# Fitting a minibinder to D-alanine--poly(phosphoribitol) ligase subunit 2

How does a small protein grip a surface where hydrophobic side chains lie among acidic ones? Covering nonpolar groups is generally favorable, but stripping water from a carboxylate or a backbone polar group is costly unless the binder supplies a partner. This site on the target, D-alanine--poly(phosphoribitol) ligase subunit 2, poses that problem to a 78-residue helical minibinder.

Target sequence: MEKLLEILNDIQPDADYETCTTLIDDEVLDSFAILSIVGELEEAFDIEITPVDIVPENFNSAQALWDMVQRLQEA

Starting binder: PSPEEIRQRKAEHLKPLIIQAVKLMVDVLKKKYADKGIDEEKLKDVMKKRMKKLLDKMKGLKEFLDDVKRELLEVILQ

All structures and binding effects described here are predicted by computation, not measured at the bench. Each design makes replacements in the incumbent, the best binder so far, and is compared with it. Replacements carry forward only when their design becomes the incumbent.

## 1. What does L24I/L29M/K32L do in helix 1?

Result: The calculation has no real preference, and the starting binder stays. Binder Ile24 keeps leucine's contacts with target Ile54, Val55 and Pro56 but loses target Ile24. Binder Met29, like the leucine before it, only grazes target Glu27. Binder Leu32 still lies against Glu27 but cannot form lysine's salt bridge, a loss that appears tolerable in this combination.

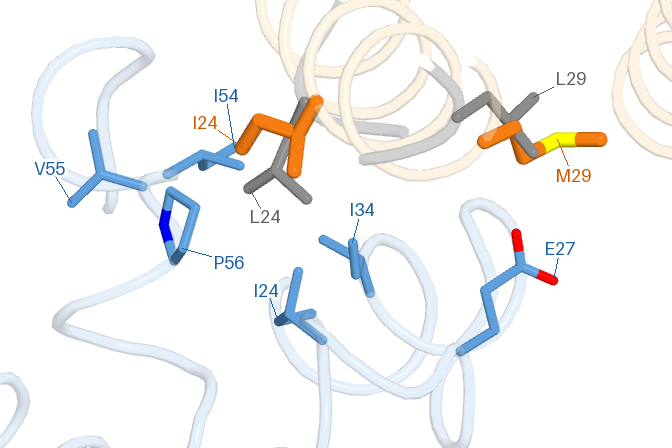
L24I and L29M, with old side chains gray, new ones orange, and target residues, including Ile24, Glu27, Ile54 and Pro56, blue. Only one of the repeated predictions is pictured each time, with dashes for its possible hydrogen bonds; only those that persist from model to model count as bonds in the text.

## 2. How does L17I/Q20R fare?

Result: Expected affinity is about the same, so neither helix 1 replacement is kept. Binder Ile17 trades target Thr50 for Val38 while staying against Pro51 and Ile54. Binder Arg20 preserves glutamine's packing and its hydrogen bond to the backbone of target Ile54, suggesting that either long polar side chain can serve.

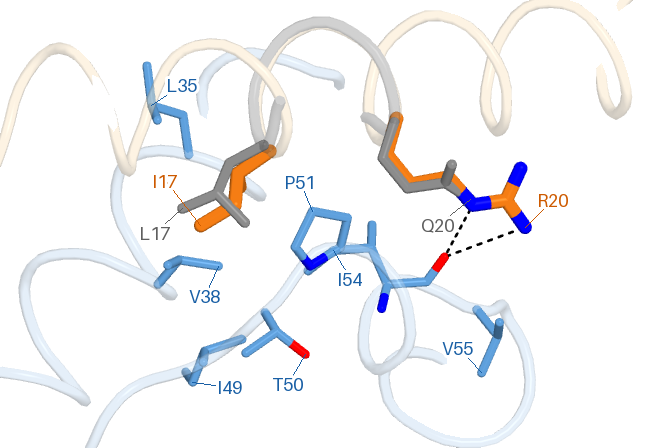
L17I and Q20R beside target Val38, Thr50, Pro51 and Ile54.

## 3. What follows from P16A/L43I?

Result: This design is favored by the calculation and becomes the incumbent. In helix 1, binder Pro16 rests against target Pro51, whereas Ala16 hardly reaches it. Nearby, binder His13 gains a hydrogen bond to the backbone of target Ile49, although binder Val28 and Lys32 lose some packing. Removing a proline may let the helix settle more comfortably, but L43I, off the interface in helix 2, could also contribute.

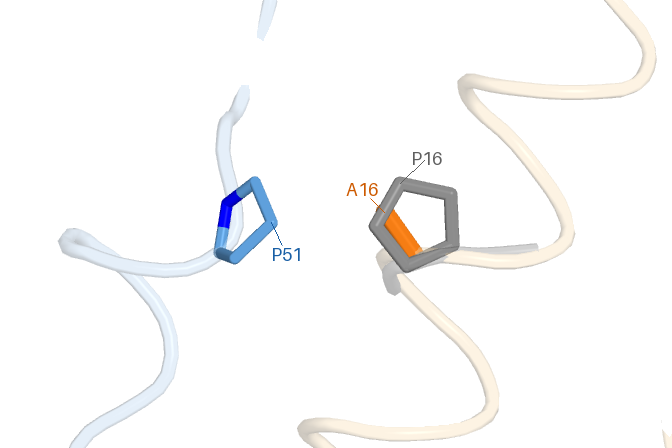
P16A next to target Pro51.

## 4. Does E12R/A34S change the prediction?

Result: The design is level with the incumbent by the score and is set aside. Binder position 12 in helix 1 and position 34 in a loop make no lasting target contact before or after, which may explain why even a charge reversal matters little.

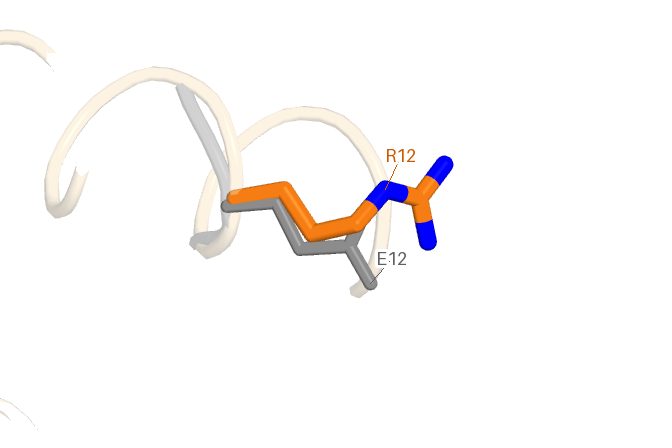
E12R, with no target residue near enough to draw.

## 5. What is the effect of V22A/K32L/K57E?

Result: The combination is strongly disfavored by the calculation and is dropped. In the incumbent's helix 1, Val22 brushes target Ser31 and Lys32 pairs with target Glu27, while its loop residue Lys57 leans on target Phe32. The new binder cannot be placed reliably, so its contacts are unknown. K32L is tolerated in design 1, making the lost salt bridge alone an unlikely explanation.

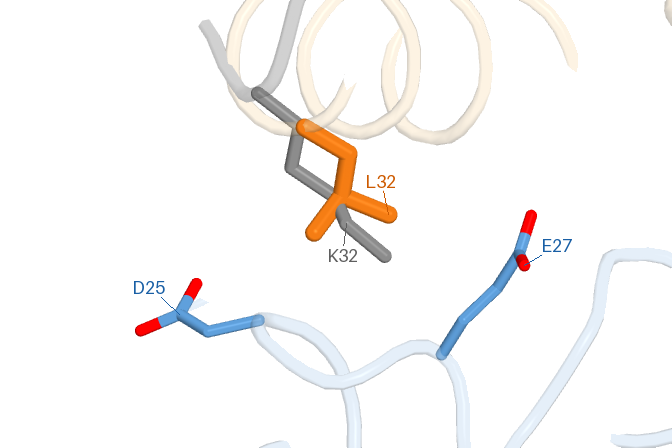
K32L near target Asp25 and Glu27.

## 6. How does helix 1 take I18M/A21Y?

Result: These replacements are expected to reduce affinity greatly, and the incumbent stands. Binder Ile18 and Ala21 both meet target Leu35, and Ala21 also meets Ile34. A tyrosine ring may be too large for a space that suits a methyl group, but there is no dependable model of the new complex, and I18M may share responsibility.

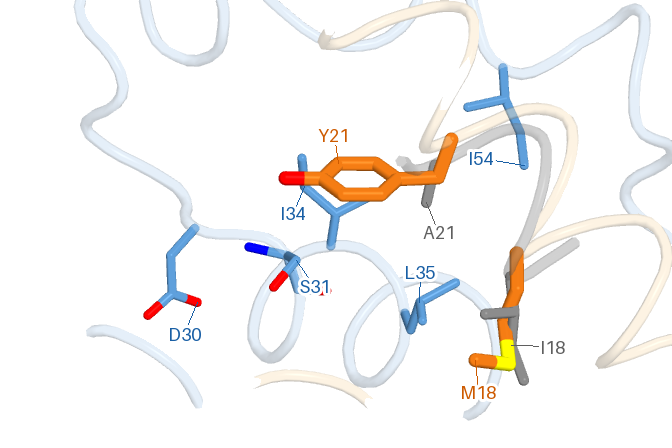
A21Y and I18M with target Ser31, Ile34 and Leu35.

## 7. What happens with Q20E/V28Q/R50A?

Result: By the score this design is far inferior, and it is discarded. The incumbent's Gln20 hydrogen-bonds to the backbone of target Ile54, its Val28 touches target Asp25, and its Arg50, in helix 2, pairs with target Glu27. No trustworthy binding arrangement emerges afterward. Adding a negative charge and removing a positive one plausibly suits this acidic surface poorly, though the three effects cannot be separated.

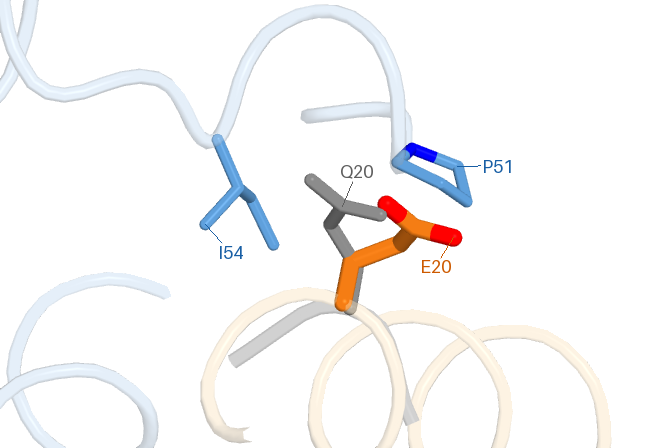
Q20E beside target Pro51 and Ile54.

## 8. Does K23Q make a difference?

Result: Predicted affinity is essentially unchanged, and Lys23 stays. Although this binder position lies in helix 1, neither lysine nor glutamine engages the target steadily from it.

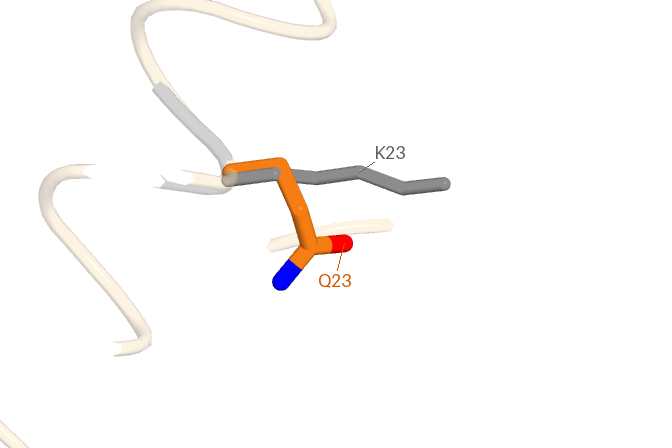
K23Q, with no target residue in drawing range.

## 9. What does K53A/L55P/K57E do in the loop before helix 3?

Result: The calculation strongly favors this design, which becomes the incumbent. Binder Lys57 gives up its contact with target Phe32, and none of the new side chains holds the target. Instead the binder shifts, bringing its Met58 and Leu61 onto Phe32 and its Val28 onto target Glu27. Binder Leu24 leaves target Ile54 and Val55, and binder Met25 leaves Glu27.

Proline restricts the backbone, so a reshaped loop may give the aromatic ring better hydrophobic cover. The credit nevertheless belongs to the three replacements together.

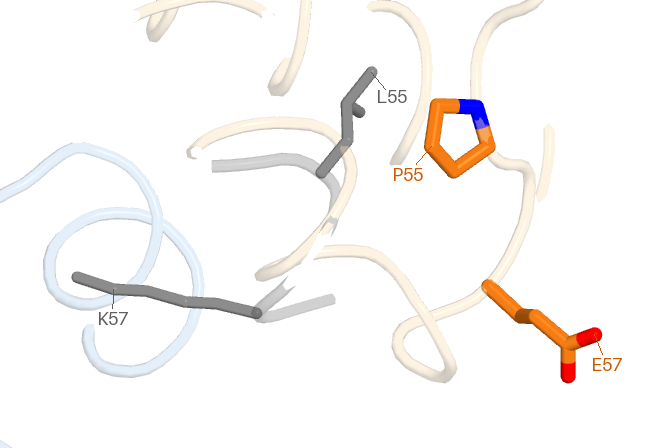
K57E and L55P, with the old binder laid onto the new pose and no target residue close enough to draw.

## 10. How does K23Q behave in the new incumbent?

Result: Again the calculation is indifferent, and the replacement is not kept. Even after the shift, binder position 23 has no persistent target partner with either side chain.

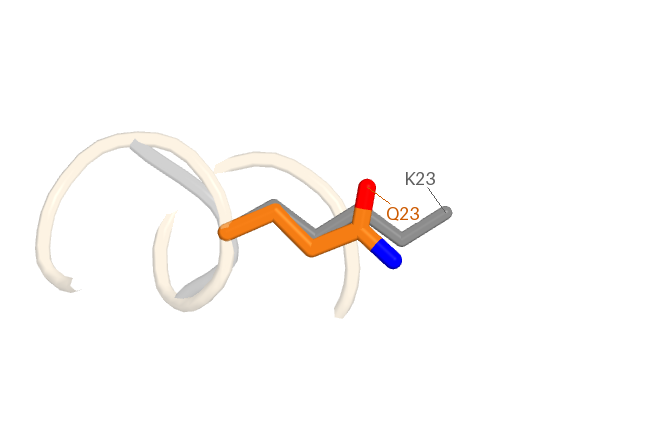
K23Q, with the target too distant to be drawn.

## 11. What comes of L17Y/I18F/L65W?

Result: A large reduction in affinity is expected, so the incumbent remains. Its Leu17 sits against target Thr50, Pro51 and Ile54, its Ile18 against target Leu35, and its Leu65, in helix 3, against target Ser31 and Phe32. Larger aromatic groups may overcrowd these already occupied places, but the new complex is too uncertain to show where.

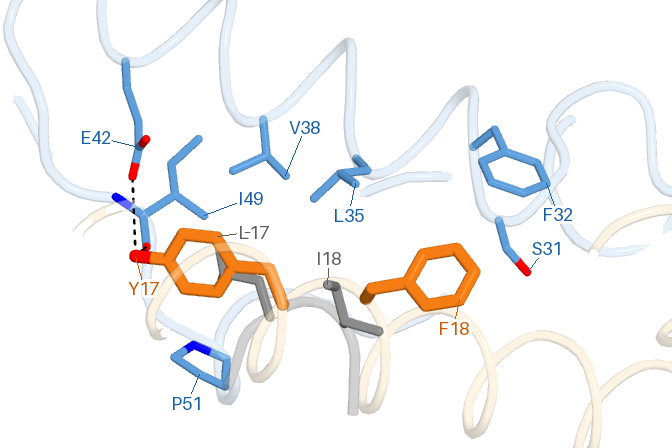
L17Y and I18F with target Phe32, Leu35, Val38 and Pro51.

## 12. Does D45N matter in helix 2?

Result: It is neither superior nor inferior by the score and is not adopted. The replacement removes a negative charge, but binder position 45 has no stable contact with the target as either acid or amide.

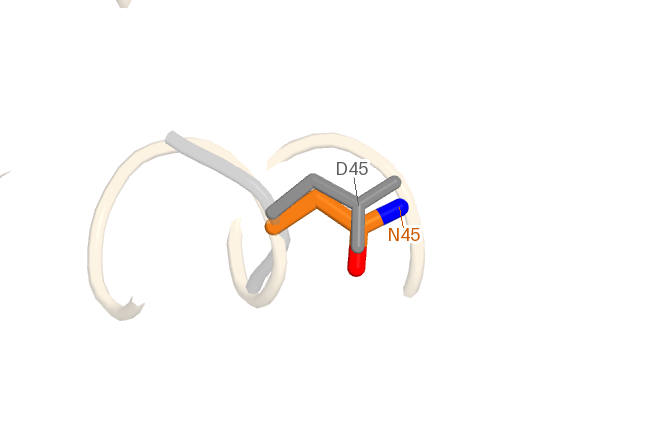
D45N, with no target residue close enough to show.

## 13. How does Q20Y compare?

Result: This design is disfavored by the calculation, and Gln20 is retained. Binder Tyr20 still lies against target Pro51 and Ile54 but loses the hydrogen bond to the Ile54 backbone. Binder Leu17 also loses touch with Pro51. The rigid ring seems unable to place a polar group where glutamine's flexible chain does.

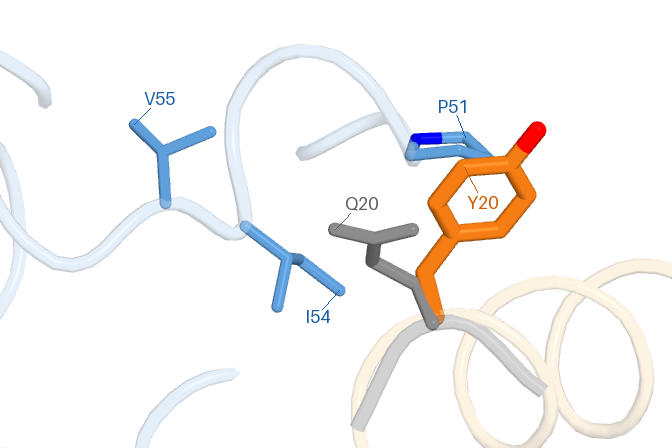
Q20Y beside target Pro51, Ile54 and Val55.

## 14. What does V28N/M58V/K62M bring?

Result: The design is far inferior by the score and goes no further. In the incumbent, Val28 meets target Glu27, while Met58 in the loop and Lys62 in helix 3 both cover target Phe32. Shortening residue 58 might uncover the ring, and asparagine might weaken helix 1. Without a reliable placement of the new binder, both ideas remain conjecture.

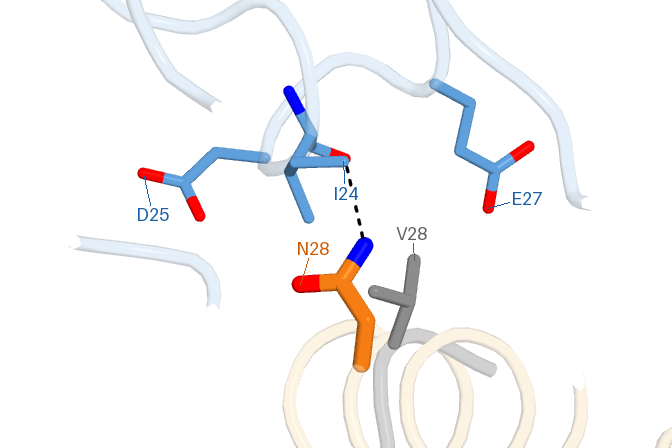
V28N near target Ile24, Asp25 and Glu27.

## 15. Does G37E alter the outlook?

Result: G37E is expected to enhance affinity, and this design becomes the incumbent. Binder position 37, in the loop after helix 1, makes no sustained target contact as glycine or glutamate, so contacts do not explain the gain. A less flexible loop is one possibility.

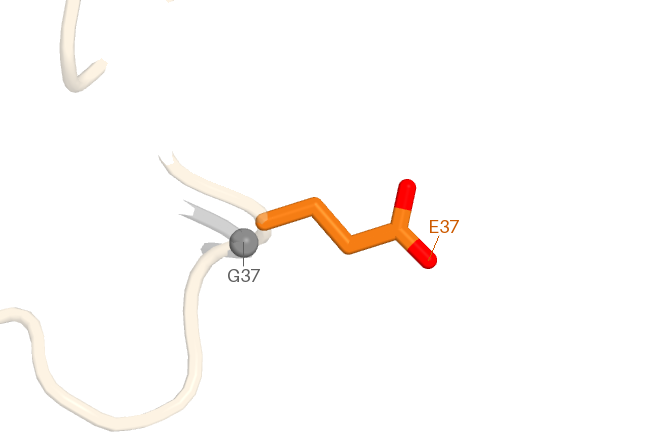
G37E, with no target residue within drawing distance.

## 16. Where does A21M/L65F lead?

Result: The calculation disfavors the pair, and neither is kept. In helix 1, binder Met21 extends alanine's contact with target Leu35 to Ser31, Ile34 and Ile54. In helix 3, binder Phe65 adds target Leu35 to Ser31 and Phe32, and binder Lys62 gains a salt bridge to target Asp30. However, binder Leu17 trades Ile54 for Leu35, and binder Leu61 loses Leu35. The extra bulk may displace neighbors that already fit well.

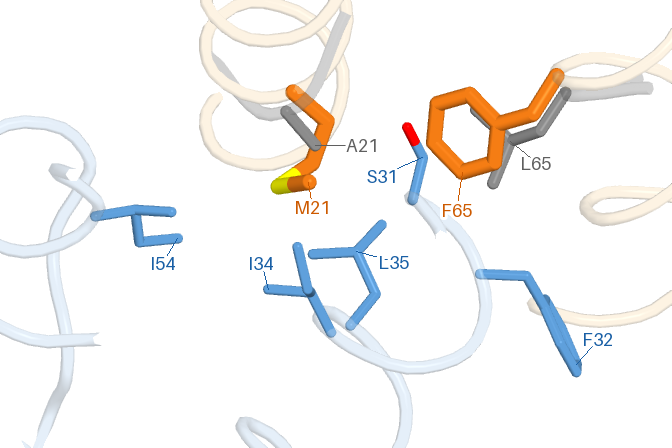
A21M and L65F among target Ser31, Phe32, Ile34, Leu35 and Ile54.

## 17. What about Q20I?

Result: Isoleucine is inferior by the score, so glutamine stays. Binder Ile20 keeps the packing against target Pro51 and Ile54, but its hydrocarbon side chain cannot hydrogen-bond to the Ile54 backbone. Tyrosine also loses that bond and is disfavored, while arginine keeps it in a neutral design, which suggests that the bond matters.

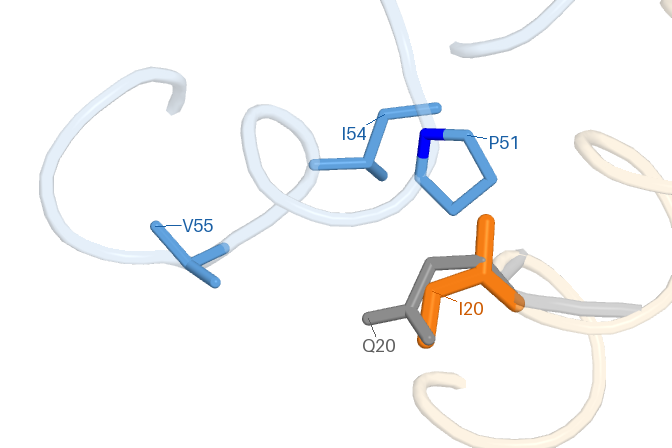
Q20I beside target Pro51, Ile54 and Val55.

## 18. What does L24I do on its own?

Result: Little change in affinity is expected, and the incumbent holds. Binder Leu24 touches target Ile24 and Pro56, whereas isoleucine at this helix 1 position touches target Ile54. One hydrophobic contact patch appears to substitute for another.

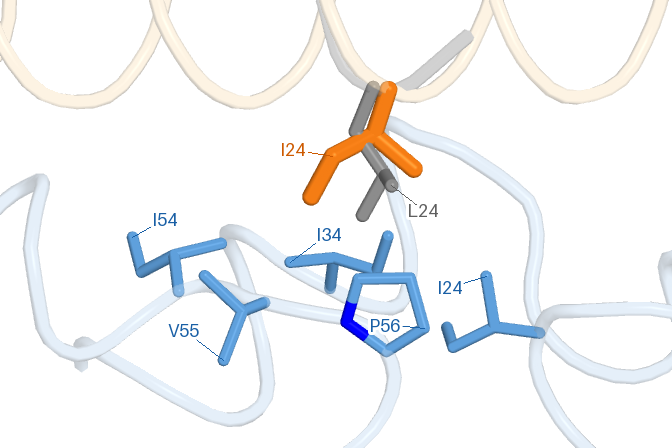
L24I with target Ile24, Ile54 and Pro56.

## Which design is best overall?

Design 15, which carries P16A/G37E/L43I/K53A/L55P/K57E, is the best. It is strongly favored over the starting binder by the calculation, and its interface is predicted with confidence.

Final binder: PSPEEIRQRKAEHLKALIIQAVKLMVDVLKKKYADKEIDEEKIKDVMKKRMKALPDEMKGLKEFLDDVKRELLEVILQ

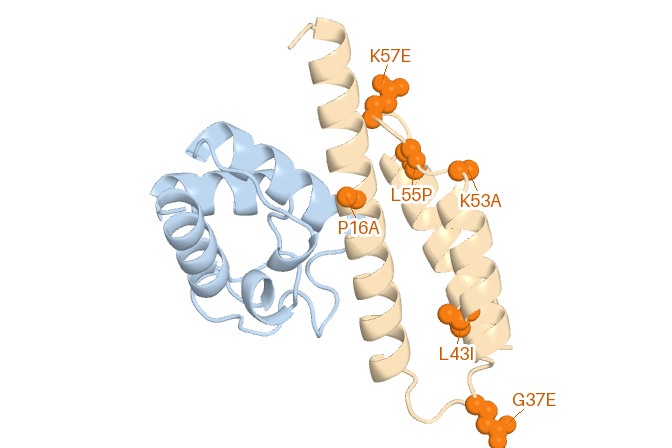
The whole final complex, with the target pale blue, the binder pale orange and side chains that differ from the start as orange spheres.

## What does this target want from a binder?

The predictions favor a hydrophobic face of moderately sized side chains. On binder helix 1, Leu17 meets target Thr50, Pro51 and Ile54, a small Ala21 meets target Leu35, and Leu24 meets target Ile24 and Pro56. Isoleucine appears tolerable at binder positions 17 and 24. Binder Met58, Leu61, Lys62 and Leu65 gather around target Phe32, offering the ring aliphatic surface.

They also favor polar partners around that face. Binder position 20 appears to need a flexible hydrogen-bond donor, such as glutamine, for the backbone of target Ile54. Binder His13 bonds to target Glu42 and the Ile49 backbone. Binder Lys32 and Lys69 pair with target Glu27, with binder Val28 packed alongside, although the Lys32 bridge seems dispensable in the starting design.

The predictions disfavor losing the hydrogen bond at position 20, and they disfavor combinations that add bulk at binder positions 17, 18, 21 and 65. Designs with a polar amide at position 28 also fare badly, though other replacements accompany it. None of the retained replacements makes a substantial target contact itself, so the favored approach is to keep the contacting side chains that fit and adjust the helices and loops that present them.